Biochemist: A phenylalanine is the only aromatic residue at this site on our target, a DUF2190 family protein, possibly one domain of it.

Target: MSDSNTIVSMIAGGAITEFALVKINGAGKVEVATLATADSTFGVAQRAASAGEAVDVVIHGVTRVISGAALTLATTPILAVTTAGKVQACQVADTTFFPVARALPNVNQLTTADGDQMKVFFFGPVSRAS

Starting nanobody: QVQLQESGGGLVQAGGSLRLSCAASGNTSIISYMGWYRQAPGKEREFVAAIDRDGTPDYADSVKGRFTISRDNAKNTVYLQMNSLKPEDTAVYYCASSNPGYWGQGTQVTVSS

Folding the sequences together gives this model.
């Protein structure tokens, strides 16, 4: 199966790390997404960028992200944004967190540590009922 | 394998200050961030503030400029200094770590007008 994704070019509104989750700011530029904006995650930056640089962003489909936690991927199918545009486990029933991606584990990566790259299917944030 | 214990809640008049503490114990090497969420009666739990291992803080817009999060890595403890408190800050404040399954039991903060 080929890796499929949808990519858009955006302008960075600040420093972006490679494979960070990003949000759109008030000027229409992308910035690293955080816990404070978990419901607004726009996509995944495909390279590091400085403010004003163009950066490709995956908005749907297969990409890499950075794990912000020690994860066991077989038991962590759904991910949410955490600090610094990284991902953490997301229990789907917990409305505190907004699912953004599905983990895609493989035989060569069954666990992560904080800072590890990992393969995911990004689907964007899912609306939560209040 | 990680336990989180909050302290420092209480009753305070509007405009006052409180400092919350959250101490982590157990297998603390797996923690990448610690932070605070709060839940008022009849409302969903909402993000307040978090700080990662590098000391980079993040704040909800509703608390920016009033709350300050800090971390003592030697003690595996985070602090939330809450200044200029408002009645709408009344809630149970929960400490959380990077694994959403690690929550404290909560500490009540009540801000009277």

Structural biologist: All structures and binding effects here are computed, not measured. Numbering is sequential along each chain, and every substitution is in the nanobody.

Biochemist: Beginning with that design as the running best, what does D52->E/P100->L do?

Structural biologist: It scores far below the start. D52 in CDR2 rests against target T83, and P100 in CDR3 against target A89. Both replacements are larger and might crowd those contacts, but the mutant has no reliable pose.

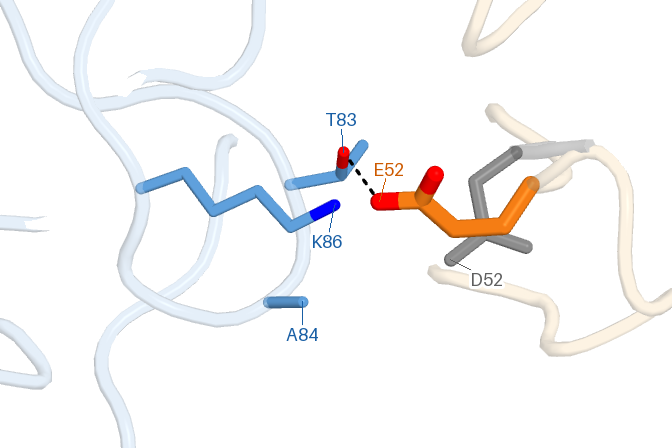
D52->E near target T83, A84 and K86, with the old side chain gray, the new orange and target residues blue. These views use one predicted model apiece and draw its polar contacts as dashes; the text goes by what most predictions agree on, which may be fewer bonds.

Biochemist: And N99->H/P100->R in CDR3?

Structural biologist: It is predicted to bind far worse. N99 only grazes target Q88, and the proline touching target A89 is again removed. With the placement uncertain, neither substitution can be singled out.

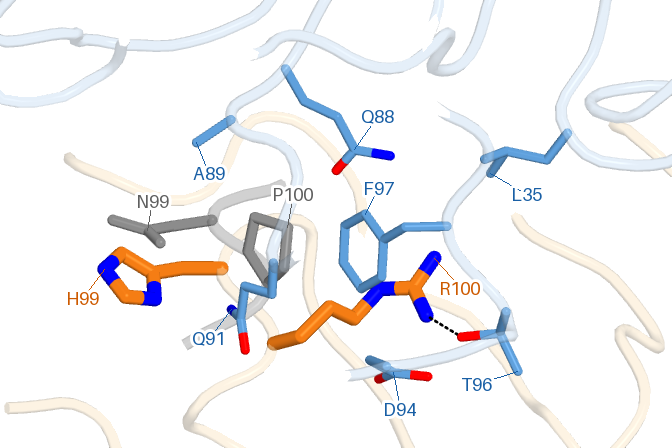
N99->H/P100->R with target residues including Q88, A89 and F97.

Biochemist: What about S32->N/D58->E?

Structural biologist: That is inferior by the score. In CDR1, N32 keeps serine's hydrogen bond to the target G68 backbone but loses contact with target D114. In CDR2, D58 hydrogen-bonds to target T34 and the backbone of L35 and A36. The longer glutamate keeps only the L35 bond, suggesting that reach matters.

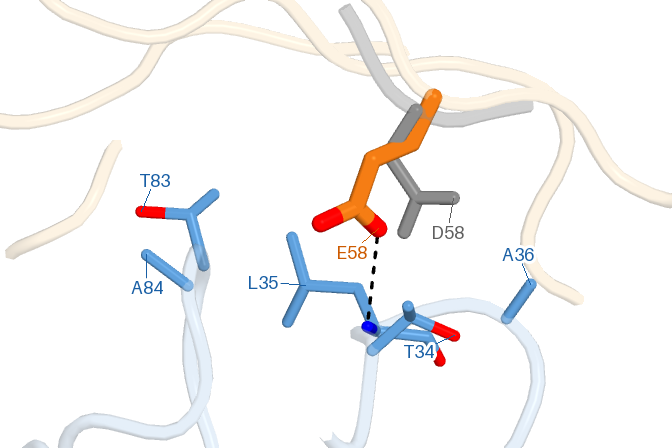
D58->E beside target T34, L35 and A36.

Biochemist: How does T56->H/S98->T fare?

Structural biologist: It is predicted to destabilize the complex greatly. T56 in CDR2 has no lasting contact, and S98 in CDR3 merely brushes target G68, A69 and Q88. The mutant's pose is unresolved, and those contacts don't explain the loss.

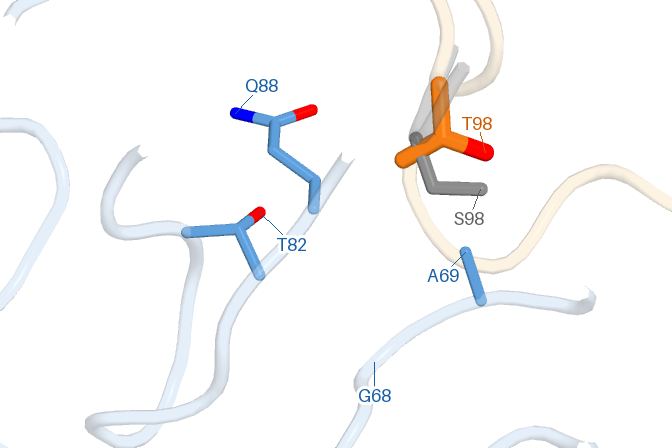
S98->T near target G68, A69 and Q88.

Biochemist: And D58->T alone?

Structural biologist: It scores far below the running best, without a dependable pose. Threonine is neutral and branched, and probably cannot replace the carboxylate that accepts hydrogen bonds from the target's T34–A36 loop.

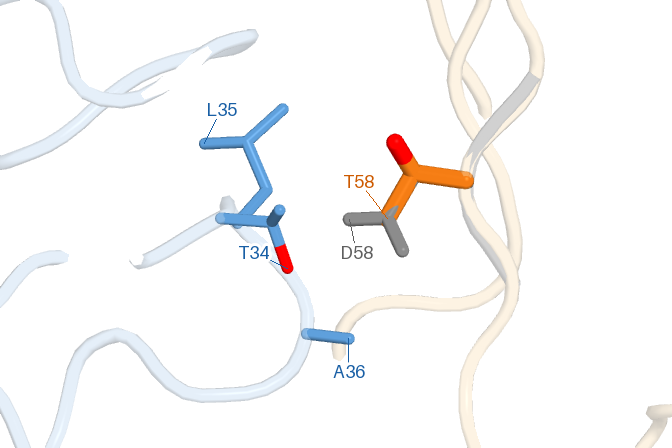
D58->T laid onto the earlier design's pose, beside target T34, L35 and A36.

Biochemist: What happens with Y33->I/S98->L?

Structural biologist: Predicted binding is much worse. Y33 in CDR1 lies against target L35, T82, T83 and Q88, hydrogen-bonding to Q88. Isoleucine lacks its ring and hydroxyl, but leucine may contribute too, and no trustworthy pose emerges.

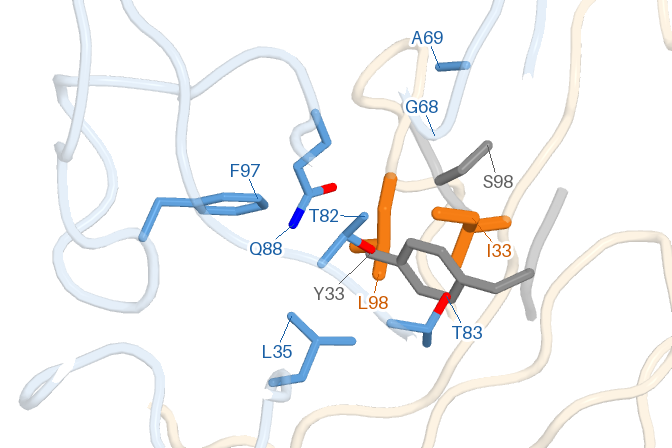
Y33->I/S98->L with target residues including L35, T83 and Q88.

Biochemist: What about I30->S/S32->T in CDR1?

Structural biologist: It is superior by the score and becomes the running best. S30 gives up a faint contact with target A70, while T32 retains the backbone hydrogen bond to target G68 and the contact with D114. Shedding a largely exposed hydrophobic side chain might help, but the contacts show no clear gain.

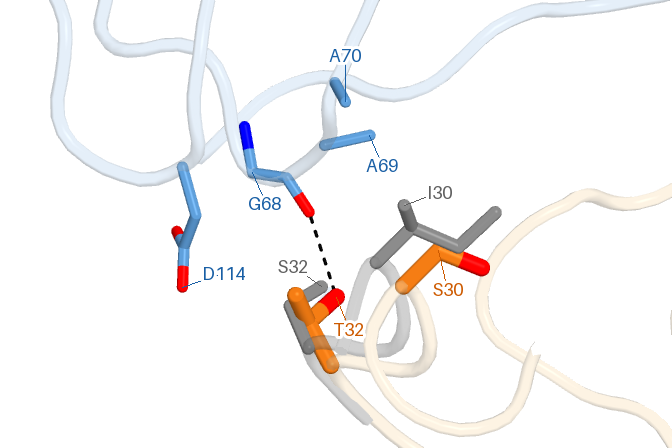
I30->S/S32->T near target G68, A69, A70 and D114.

Biochemist: And N99->W/G101->R?

Structural biologist: The pair is predicted to stabilize the complex and is carried forward. Neither old CDR3 residue makes steady contact in the preceding design. W99 now covers target Q88, A89, Q91 and F97, its backbone hydrogen-bonding to Q88. R101 hydrogen-bonds to target T96 and leans on F97. Burying that aromatic patch plausibly outweighs the contacts lost by binder T32, Y33 and W103.

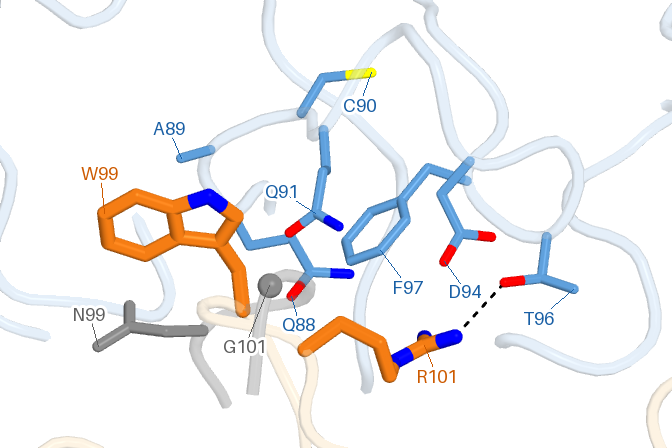
N99->W/G101->R with target residues including Q88, Q91, T96 and F97.

Biochemist: What does P57->L do in CDR2?

Structural biologist: It scores above the running best and replaces it. Neither side chain steadily touches the target, but binder D52 gains a hydrogen bond to target T83, and binder D58 now nestles against target L35. Removing proline's constraint may let the loop settle.

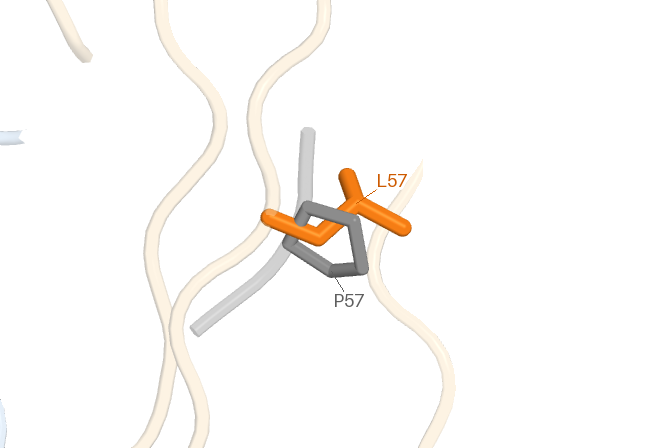
P57->L, with no target residue close enough to be drawn.

Biochemist: How about Y33->N/Y59->D?

Structural biologist: This mutant is far inferior by the score. N33 makes hydrogen bonds to target T82 and T83 but loses tyrosine's contact with L35, and binder D52 no longer presses against T83. Position 59 in CDR2 skims target A36 either way. The new bonds may not repay the lost nonpolar packing.

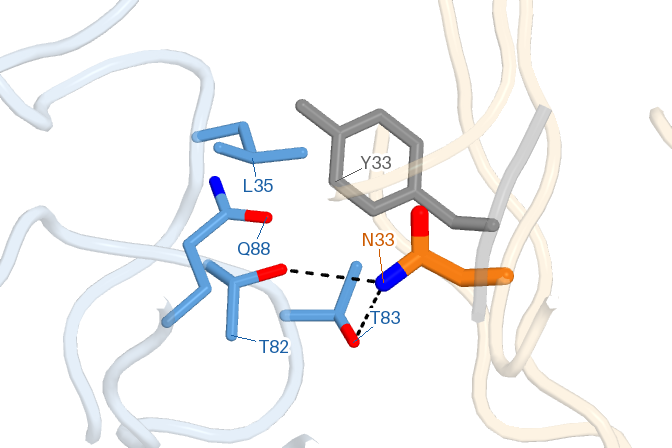
Y33->N near target L35, T82, T83 and Q88.

Biochemist: And A50->F/D52->L, both in CDR2?

Structural biologist: It is predicted to bind far worse, with no credible pose. A50 sits just beside target L35, perhaps leaving no room for a ring, and leucine cannot reproduce aspartate's hydrogen bond to target T83.

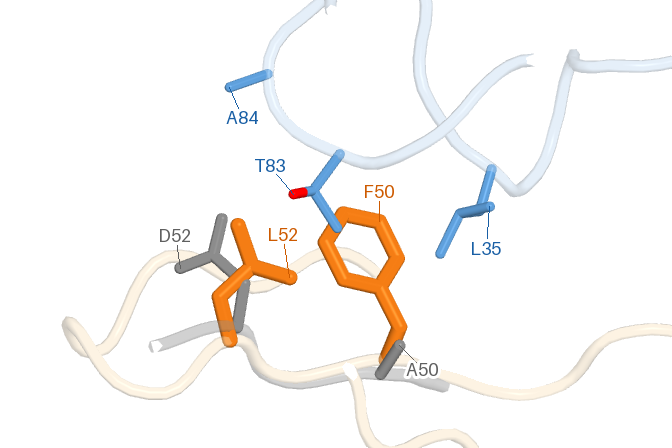
A50->F/D52->L laid onto the earlier design's pose, near target L35, T83 and A84.

Biochemist: What about the reversal W99->N/R101->G?

Structural biologist: It is predicted to destabilize the complex greatly. The hydrogen bonds to target Q88, Q91 and T96 from these positions disappear, as does their packing on F97. Gains elsewhere, including a salt bridge from binder R53 to target D114, don't compensate. This supports the pair without separating its members.

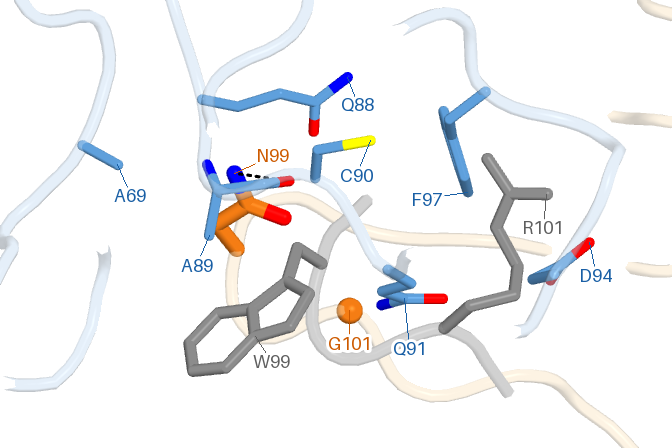
W99->N/R101->G with target residues including Q88, Q91 and F97.

Biochemist: And T32->K/S98->Y?

Structural biologist: It scores below the running best. K32 trades contact with target A69 for a salt bridge to D114, but approaches the target's positive K86. Y98 reaches target Q88 and F97 and hydrogen-bonds to the A89 backbone. Meanwhile binder W99 loses its Q88 bond and F97 contact, so the two rings may compete.

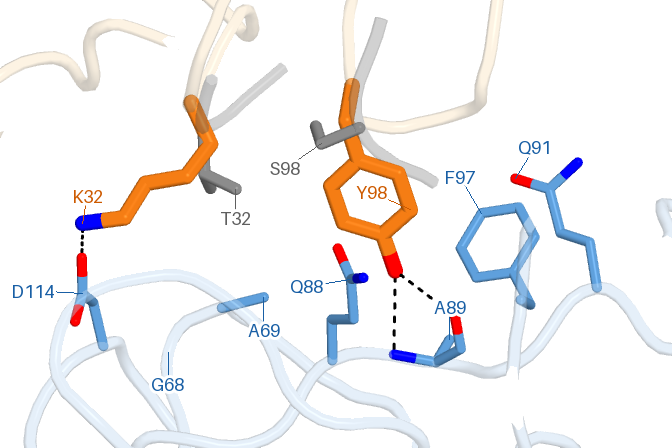
T32->K/S98->Y with target residues including Q88, A89, F97 and D114.

Biochemist: What does D58->M give?

Structural biologist: Much worse predicted binding, and no convincing pose. Methionine is a poor substitute for the carboxylate bonding to the target L35 backbone. Together with the threonine and glutamate mutants, this suggests that a short, acidic side chain fits best.

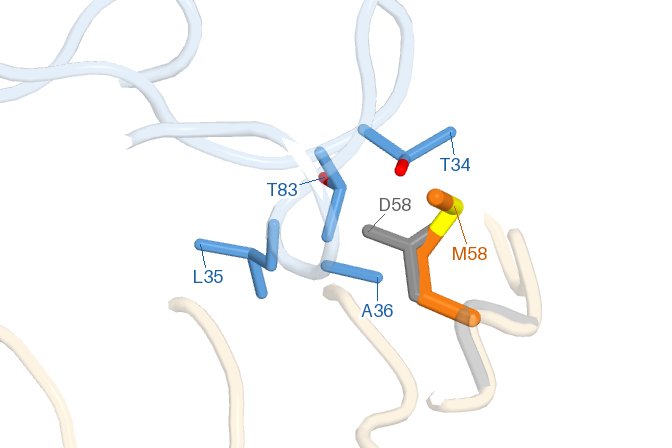
D58->M laid onto the earlier design's pose, beside target T34, L35 and A36.

Biochemist: How does Y33->L/T56->R fare?

Structural biologist: It is far inferior by the score. L33 keeps contact with target L35 but loses T83. R56 touches target A84, as threonine does in the running best, but brings positive charge near K86. Binder W99 also loses its Q88 bond and F97 contact. Either substitution could be responsible.

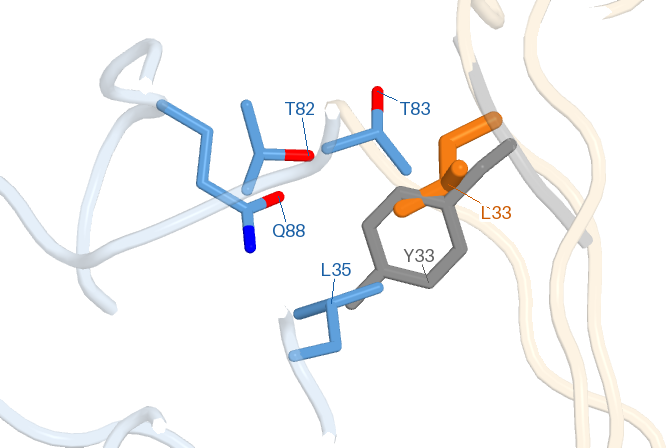
Y33->L near target L35, T82, T83 and Q88.

Biochemist: And A50->L/W99->M?

Structural biologist: It scores far below the running best and cannot be placed reliably. Leucine may crowd target L35, while methionine lacks the broad ring that spans target A89, Q91 and F97.

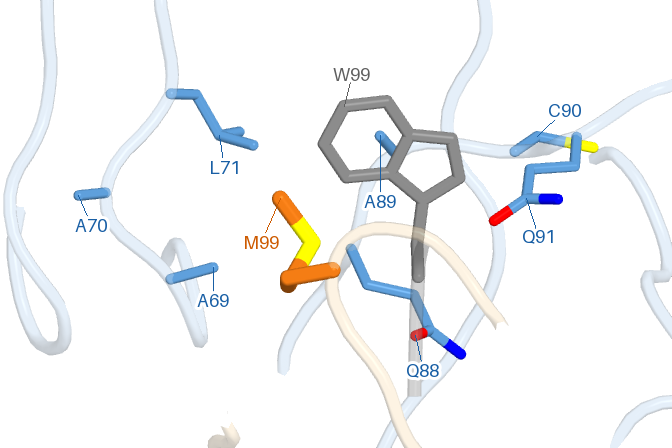
W99->M with target residues including Q88, A89 and Q91.

Biochemist: Which design is best overall?

Structural biologist: The one carrying I30->S/S32->T/P57->L/N99->W/G101->R. It is predicted to bind far better than the start, with a confidently modelled interface.

Its sequence: QVQLQESGGGLVQAGGSLRLSCAASGNTSSITYMGWYRQAPGKEREFVAAIDRDGTLDYADSVKGRFTISRDNAKNTVYLQMNSLKPEDTAVYYCASSWPRYWGQGTQVTVSS

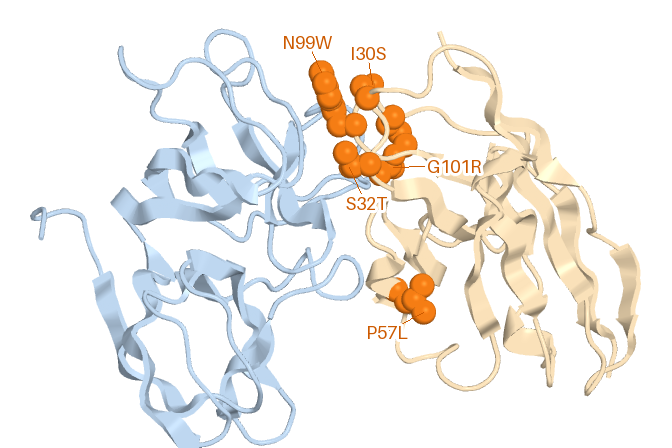
The final complex, target pale blue and binder pale orange, with side chains that differ from the start as orange spheres.

Biochemist: So what does this target want from a binder?

Structural biologist: The predictions favor a broad aromatic at binder position 99 paired with arginine at 101, covering target A89, Q91 and F97 and hydrogen-bonding to Q88 and T96. They favor tyrosine at 33, bridging target L35 and T83, and aspartates at 52 and 58, bonding to target T83 and the L35 backbone. Small polar residues suit 30 and 32, and leucine is preferred to proline at 57. The binder's framework adds F47 against target L35 and A36, and Y37, R45 and W103 around target T96.

They disfavor replacing D58 and, on the evidence of paired substitutions only, enlarging binder positions 50 or 98, replacing binder P100, or putting positive charge near target K86.